# A nanobody against bacterial adenine phosphoribosyltransferase

The binder covers a lysine-rich surface of adenine phosphoribosyltransferase, where a helix runs out into a loop beside neighbouring strands and loops.

Target sequence: MKLEKIIRNVPNYPKKGILFRDITSLLENNKAFNFTIKKMKNITKKLIFTKIAAIESRGFVFASVLSYLTKKPLILIRKKNKLPGKTLVQKFKLEYGYDTIEVHKTSLKNSDKVLVIDDLIATGGTALAAAKLIERTKAKVTAFIFLIDLFDLPGNKKLKSKNYKTFSLIKFPGH

Starting nanobody: EVQLVESGGGLVQAGGSLRLSCVASGIDISTNQMAWYRQPPGNERDWVATIYGSSTKYADSVKGRFTVSRDNAKNTLYLQMNSLEPEDTATYYCWDYQKDIWGQGTLVTVSS

A model of the two together, with the target as the first chain:
Amino acid sequence: MKLEKIIRNVPNYPKKGILFRDITSLLENNKAFNFTIKKMKNITKKLIFTKIAAIESRGFVFASVLSYLTKKPLILIRKKNKLPGKTLVQKFKLEYGYDTIEVHKTSLKNSDKVLVIDDLIATGGTALAAAKLIERTKAKVTAFIFLIDLFDLPGNKKLKSKNYKTFSLIKFPGH
Amino acid sequence: EVQLVESGGGLVQAGGSLRLSCVASGIDISTNQMAWYRQPPGNERDWVATIYGSSTKYADSVKGRFTVSRDNAKNTLYLQMNSLEPEDTATYYCWDYQKDIWGQGTLVTVSS
Repeated sequence: MKLEKIIRNVPNYPKKGILFRDITSLLENNKAFNFTIKKMKNITKKLIFTKIAAIESRGFVFASVLSYLTKKPLILIRKKNKLPGKTLVQKFKLEYGYDTIEVHKTSLKNSDKVLVIDDLIATGGTALAAAKLIERTKAKVTAFIFLIDLFDLPGNKKLKSKNYKTFSLIKFPGH
Repeated sequence: EVQLVESGGGLVQAGGSLRLSCVASGIDISTNQMAWYRQPPGNERDWVATIYGSSTKYADSVKGRFTVSRDNAKNTLYLQMNSLEPEDTATYYCWDYQKDIWGQGTLVTVSS
């Protein structure tokens, strides 16, 4: 199955000059979604991890199914003020301004090996911030799994240069 | 610069044992997720075992018979293979997940 053909491409969304890779067409196609989950699950079979971390919000879709299939706890990494209670906070730079992600203080410990799931890797800011957040607990990052690698943007290369293992199912140009 | 070199393969009768070695250079394997794979004649590479820190994981076909281990002082990964069967005949490779680097392989032949 060619997943690249299932992804709806939306030109000039949300702004002129952006080519948005809309995963909703994949999610609404049960055969494509099942195929995607099978591919990600097969990657997990060969990896050692104790927990799955999902990056808000499209990462939740794939990570929750993988958590169920692998029987590993699901840890949510969310934007600022989306998690109640005590959190660890990581700020990171955007093209314009900053953003923040958080995880519960009690979710991770130094014995944990964390598999990180998101739908897409682009510039790498969110993924690197997630890795830093996890490592501040003394846990380790096992790998990243993405559905889409925007391969002419720097994100995947940045992760690899910091000795993180990455997997992706689909490659698109960033433009 | 980074190199993985497997050794210890050979011919063995069914029920026998071998220990494979993978010597790493240019990388510290104690911090990386490492694996053993095997390629049976005429087939694709199959996953055998993974080690990450002190944790290990095995393919169902080898669980209970094979043990992966590591000697950090020698920067060497091991695969102890016991109760060998003819179906274990393959070229065995070590793999570094972070560096995406394979060794050259070592051939194991299990005769009936």

Numbering runs sequentially along each chain, without an antibody scheme. All structures and effects on binding are computed predictions, not measurements.

At the start, binder Gln33 (CDR1), Thr50 and Lys57 (CDR2), and Tyr97 (CDR3) hydrogen-bond to the target backbone between Thr44 and Ile48. Binder Tyr52 lies against target Ile48, Lys113, Lys140 and Thr142, while binder Asp100 pairs with target Lys165. Each trial makes substitutions in the template, the best design so far.

## Trial 1: p.Asn32Phe

The predicted outcome of p.Asn32Phe is a loss of target engagement. Both side chains at this CDR1 position only graze target Asn163, and binder Lys99 gains a hydrogen bond to it. These contacts do not explain the loss. The template stays.

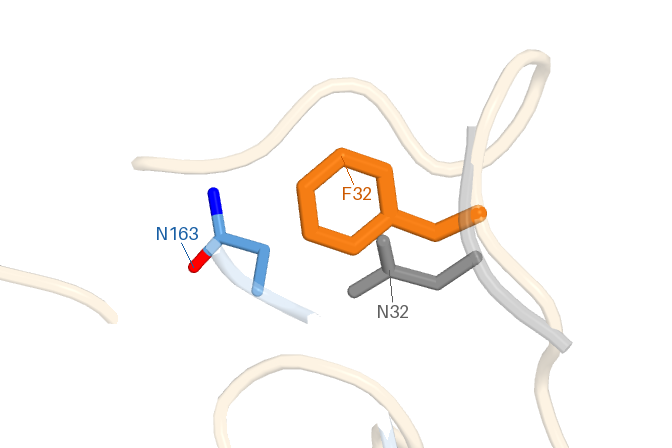
Binder p.Asn32Phe near target Asn163, with the old side chain gray, the new one orange and the target blue. Only one of the repeated predictions is pictured each time, with dashes for its possible hydrogen bonds; only those that persist from model to model count as bonds in the text.

## Trial 2: p.Tyr52Trp, p.Ser55Asp

This form is predicted to grip the target more tightly. In CDR2, Trp52 covers the same target residues as tyrosine, though without its bond to the Val141 backbone. Asp55 keeps serine's contact with target Ile48 and adds a salt bridge to Lys113. The broader ring, the charge pair or both may help. Both substitutions enter the template.

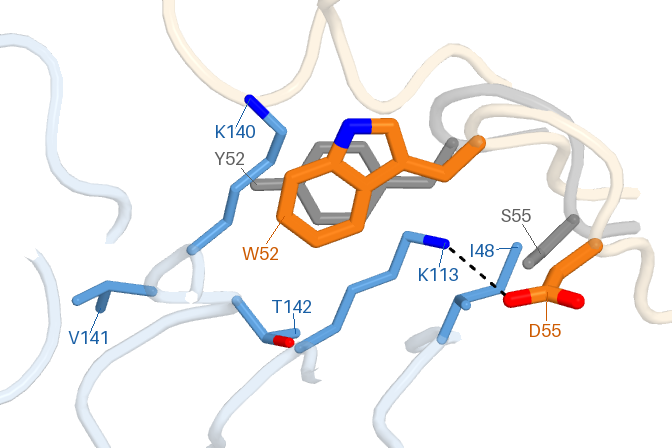
p.Tyr52Trp and p.Ser55Asp with target Ile48, Lys113, Lys140, Val141 and Thr142.

## Trial 3: p.Ile51Val, p.Trp52Tyr, p.Asp55Leu, p.Lys99Arg

The modelled interface is likely far worse than the template's. Tyr52 loses target Lys140 and Thr142, and uncharged Leu55 cannot pair with Lys113. Binder Asp100 also loses its salt bridge, while Val51 and Arg99 make only glancing contact. Losing two charge pairs plausibly contributes. Nothing is kept.

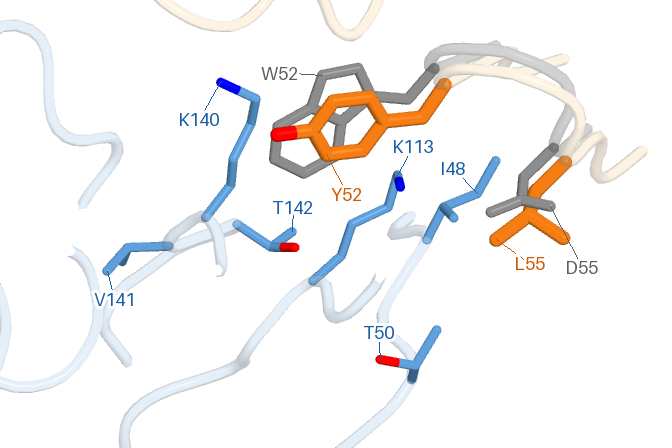
p.Trp52Tyr and p.Asp55Leu with target Ile48, Lys113 and Lys140 to Thr142.

## Trial 4: p.Tyr97Leu

For target engagement, p.Tyr97Leu is a computed improvement. Tyrosine bonds to the target Lys46 backbone and rests on Leu47, whereas leucine lies against Lys165. The gain despite a lost hydrogen bond suggests that a smaller aliphatic group fits better here, perhaps along the lysine's hydrocarbon stem. Leu97 joins the template.

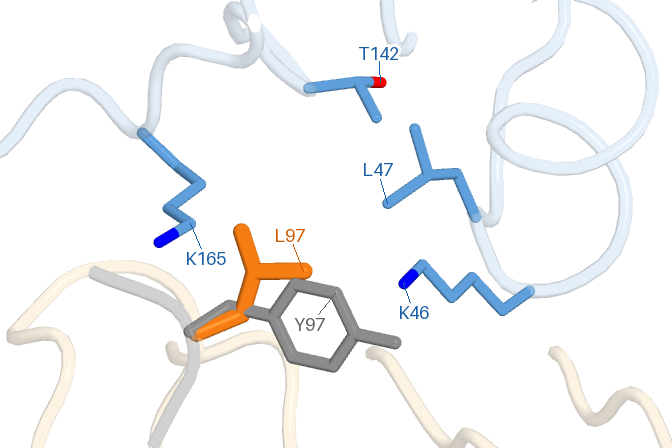
p.Tyr97Leu among target Lys46, Leu47, Thr142 and Lys165.

## Trial 5: p.Gln33Glu, p.Thr50Arg, p.Trp95Leu, p.Leu97Ile

This variant is expected to grip far less tightly. It has no reliable placement on the target, so its contacts are unknown. In the template, Gln33 and Thr50 bond to target backbone, and Trp95 and Leu97 meet target Lys165. Glutamate lacks glutamine's hydrogen-bond donor and arginine may crowd the loop, but neither is tested alone. The template stands.

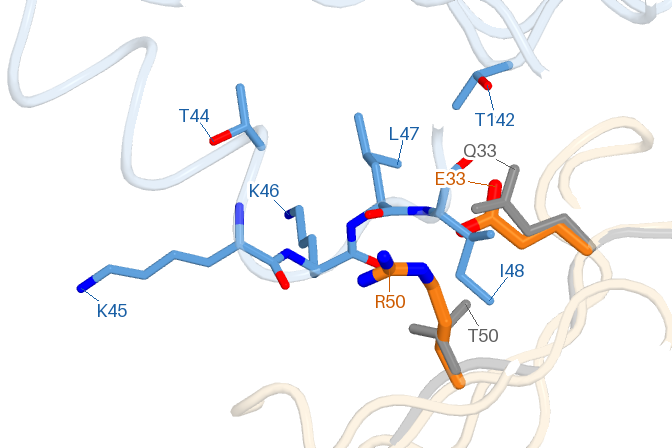
p.Thr50Arg and p.Gln33Glu laid onto the template's pose, near target Thr44 to Ile48 and Thr142.

## Trial 6: p.Lys57Thr, p.Leu97Ser, p.Lys99Ser, p.Asp100Val

The predicted interface falls far below the template's. Thr57 appears too short to replace lysine's bonds to the backbone of target Thr44, Lys45 and Leu47. In CDR3, Ser97 only brushes the target, Ser99 loses Asn163, and Val100 gives up the Lys165 salt bridge. All four are dropped.

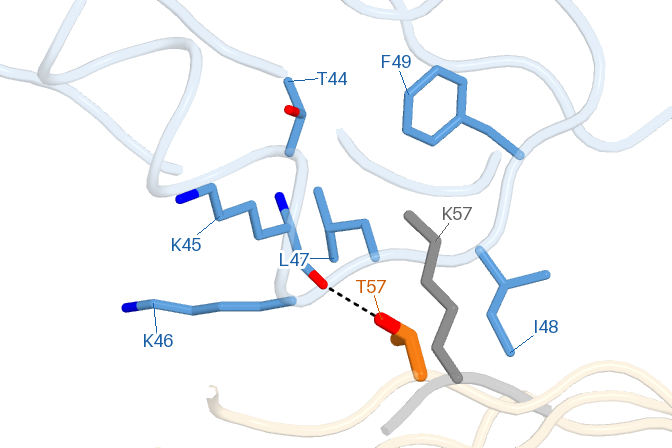
p.Lys57Thr beside target Thr44 to Phe49.

## Trial 7: p.Trp52Val, p.Thr56Val, p.Trp95Asn, p.Leu97Phe

The computed outcome is a large loss. Val52 loses target Lys140 and Thr142, along with the backbone hydrogen bond the template now makes to Lys113. Asn95 leaves target Lys165, and Val56 remains peripheral. Phe97 reaches more target residues than leucine, but apparently cannot make up for two missing tryptophans. The template is unchanged.

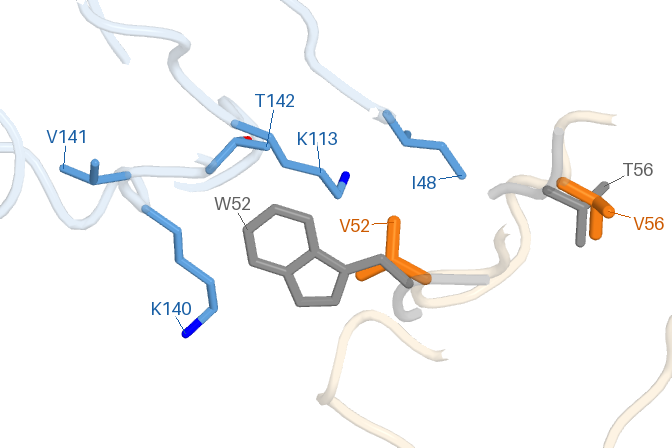
p.Trp52Val and p.Thr56Val with target Ile48, Lys113 and Lys140 to Thr142.

## Trial 8: p.Trp52Phe, p.Asp55Gly, p.Leu97Phe, p.Gln98Tyr

This form is modelled as holding on far less tightly. Phe52 retains broad contact and Tyr98 gains target Asn163, but Phe97 trades Lys165 for Leu47. The hydrogen bond and salt bridge from binder positions 52 and 55 to target Lys113 both vanish, which may outweigh the new contacts. None is retained.

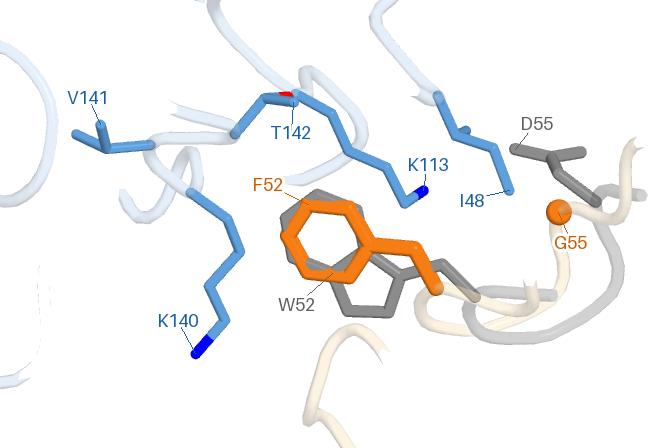
p.Trp52Phe and p.Asp55Gly with target Ile48, Lys113 and Lys140 to Thr142.

## Trial 9: p.Asn32Asp

The modelled interface of p.Asn32Asp is likely about equal to the template's. Neither side chain stays in contact with the target, so the added charge has no evident partner. The template keeps Asn32.

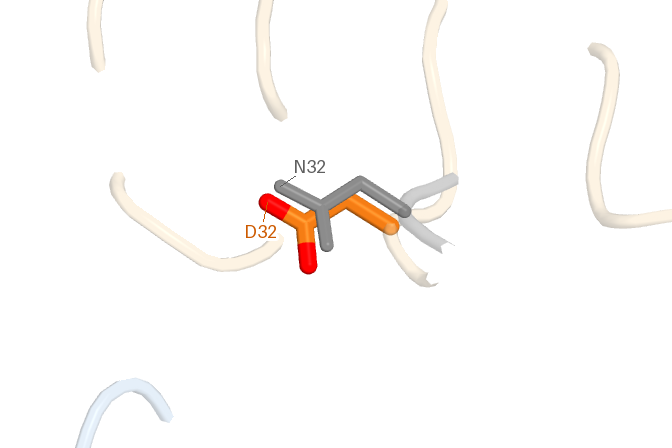
p.Asn32Asp, with no target residue close enough to draw.

## Trial 10: p.Leu97Tyr, p.Asp100Lys

The predicted result is a large drop in engagement. Tyr97 still meets target Lys165, but Lys100 forfeits the salt bridge and may be repelled. Binder Trp95 also loses Lys165. Tyrosine already trails leucine in trial 4, so the charge reversal cannot take all the blame. Both are discarded.

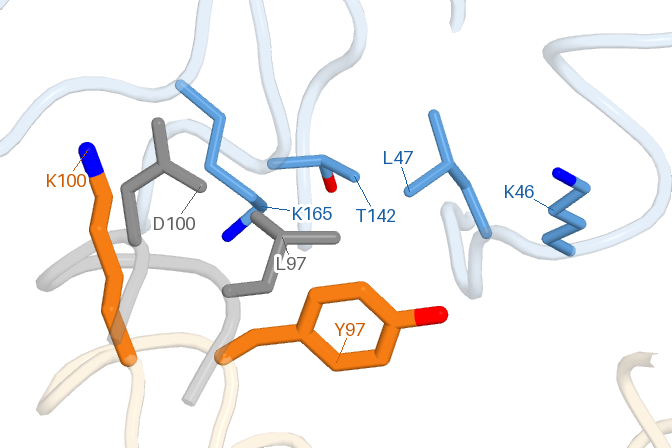
p.Leu97Tyr and p.Asp100Lys with target Lys46, Leu47, Thr142 and Lys165.

## Trial 11: p.Gln33Tyr, p.Trp52Phe, p.Asp55Gly, p.Gln98Asn

The predicted grip is far weaker, and no dependable binding position emerges. The CDR2 pair from trial 8 recurs, while a bulky ring replaces the glutamine that bonds to target Ile48. Gln98 has little contact to lose. The cause is unresolved, and the template stays.

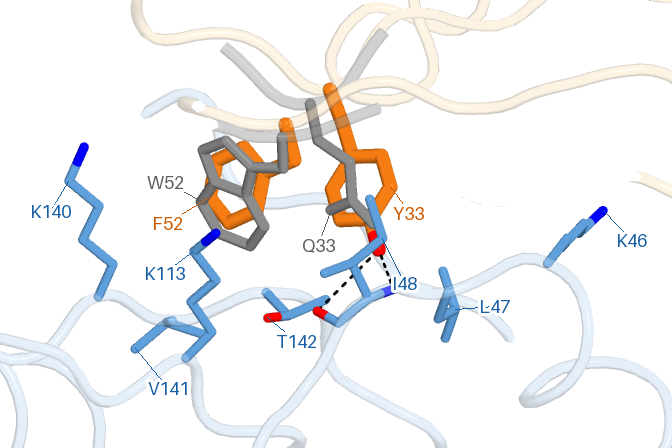
p.Trp52Phe and p.Gln33Tyr with target Lys46 to Ile48, Lys113 and Lys140 to Thr142.

## Trial 12: p.Asn32Asp, p.Leu97Ile, p.Gln98Phe, p.Lys99Arg

The computed interface is likely better than the template's. Ile97 keeps target Lys165 and adds Leu47, a natural hydrophobic partner. Binder Gln33 gains a bond to the target Thr142 backbone, and binder Trp95 reaches Lys46. Asp32 remains out of contact, Phe98 is as peripheral as glutamine, and Arg99 loosens contact with target Asn163. Isoleucine is a plausible contributor, but is not isolated. All four enter the template.

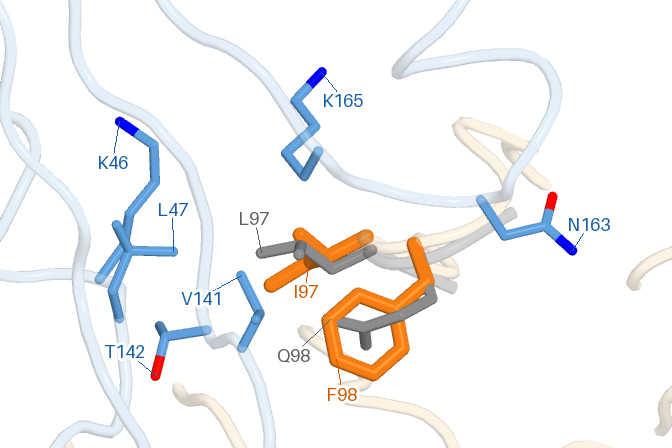
p.Leu97Ile and p.Gln98Phe with target Lys46, Leu47, Val141, Thr142, Asn163 and Lys165.

## Trial 13: p.Ile51Phe, p.Asp55Asn, p.Ile97Arg, p.Arg99Tyr

The expected outcome is a large loss, and the binder cannot be placed with confidence. Asn55 removes the charge that pairs with target Lys113, while Arg97 puts a positive charge where isoleucine meets Leu47 and Lys165. Either could hurt, as could the new rings at the previously peripheral positions 51 and 99. Nothing carries forward.

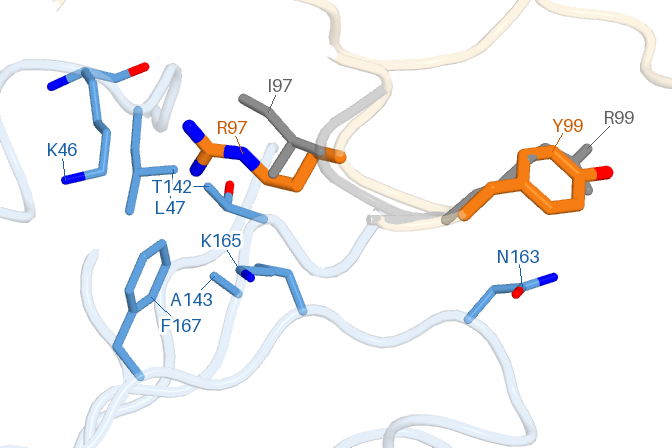
p.Ile97Arg and p.Arg99Tyr laid onto the template's pose, near target Lys46, Leu47, Asn163, Lys165 and Phe167.

## Trial 14: p.Gln33Met, p.Thr50Met

The double-methionine form is predicted to bind far less tightly. Both methionines rest against the target loop at Leu47 and Ile48, but the hydrogen bonds to the Lys46, Ile48 and Thr142 backbone disappear. Nonpolar contact seems a poor substitute for pairing with exposed backbone. The template holds.

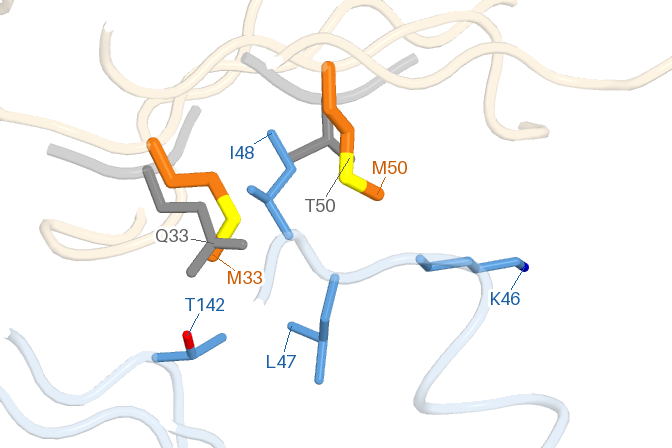
p.Gln33Met and p.Thr50Met with target Lys46, Leu47, Ile48 and Thr142.

## Trial 15: p.Thr50Asn, p.Asp55Glu, p.Arg99Lys, p.Asp100Glu

The modelled interface is likely much poorer than the template's. Asn50 preserves threonine's contacts, Lys99 stays peripheral, and Glu100 pairs with target Lys160 as well as Lys165. However, Glu55 touches target Lys113 without a salt bridge, and binder Gln33 and Trp52 each lose a hydrogen bond. Side-chain length may matter as well as charge. None is adopted.

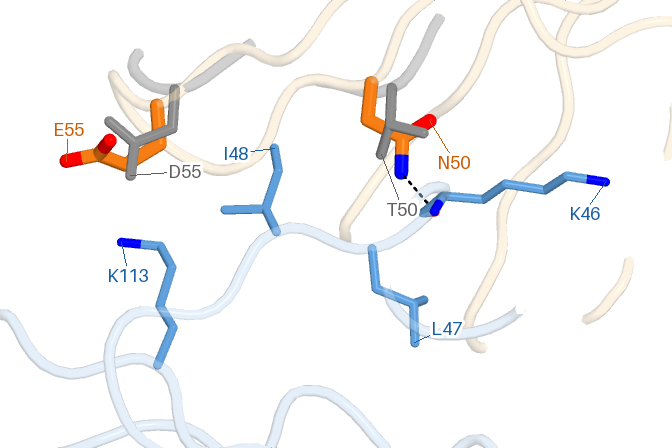
p.Thr50Asn and p.Asp55Glu with target Lys46 to Ile48 and Lys113.

## Trial 16: p.Asp55Glu, p.Thr56Ile, p.Lys57Arg, p.Asp100Arg

The computed effect on engagement is a large loss, with no trustworthy arrangement of the complex. Glu55 recurs, Ile56 alters a marginal contact, Arg57 replaces the backbone-binding amine with a broader group, and Arg100 reverses the charge facing target Lys165. Their effects cannot be separated. The template remains.

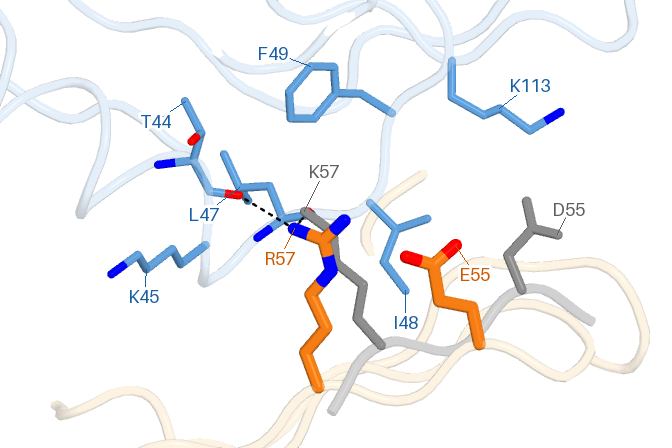
p.Lys57Arg and p.Asp55Glu with target Thr44, Lys45, Leu47 to Phe49 and Lys113.

## The resulting design

The best design comes from trial 12, and its confidently modelled interface is predicted to be far better than the starting one. It carries p.Asn32Asp, p.Tyr52Trp, p.Ser55Asp, p.Tyr97Ile, p.Gln98Phe and p.Lys99Arg.

Final sequence: EVQLVESGGGLVQAGGSLRLSCVASGIDISTDQMAWYRQPPGNERDWVATIWGSDTKYADSVKGRFTVSRDNAKNTLYLQMNSLEPEDTATYYCWDIFRDIWGQGTLVTVSS

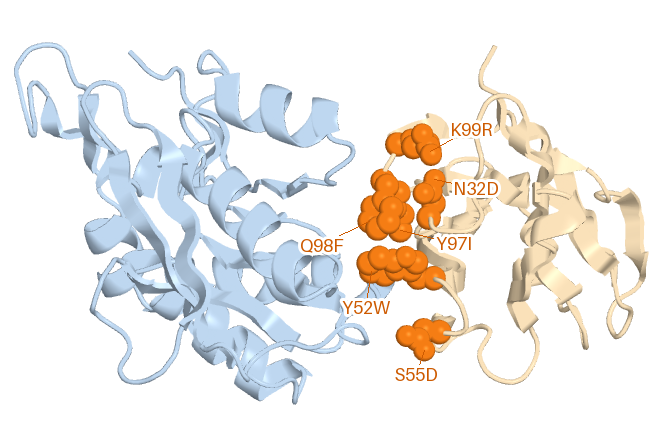
The final complex, with the target pale blue, the binder pale orange and side chains that differ from the start as orange spheres.

## What the target wants

The predictions favor polar side chains at binder positions 33, 50 and 57, here glutamine, threonine and lysine, to bond with the target backbone from Thr44 to Ile48 and at Thr142. They also favor Asp55 and Asp100 opposite target Lys113 and Lys165.

The preferred packing comes from binder Trp52 across target Ile48, Lys113, Lys140 and Thr142, and binder Trp95 against target Lys46, Lys165 and Phe167. Leucine or isoleucine suits position 97, while framework Tyr37 and Trp47 meet target Lys46. Binder positions 32, 98 and 99 make little direct contact.

The predictions argue against nonpolar replacements for the backbone-binding residues, smaller side chains in place of either tryptophan, an aromatic ring at 97, and removing or reversing either acidic charge. Most of these warnings rest on combined substitutions, so they are less certain for any single position.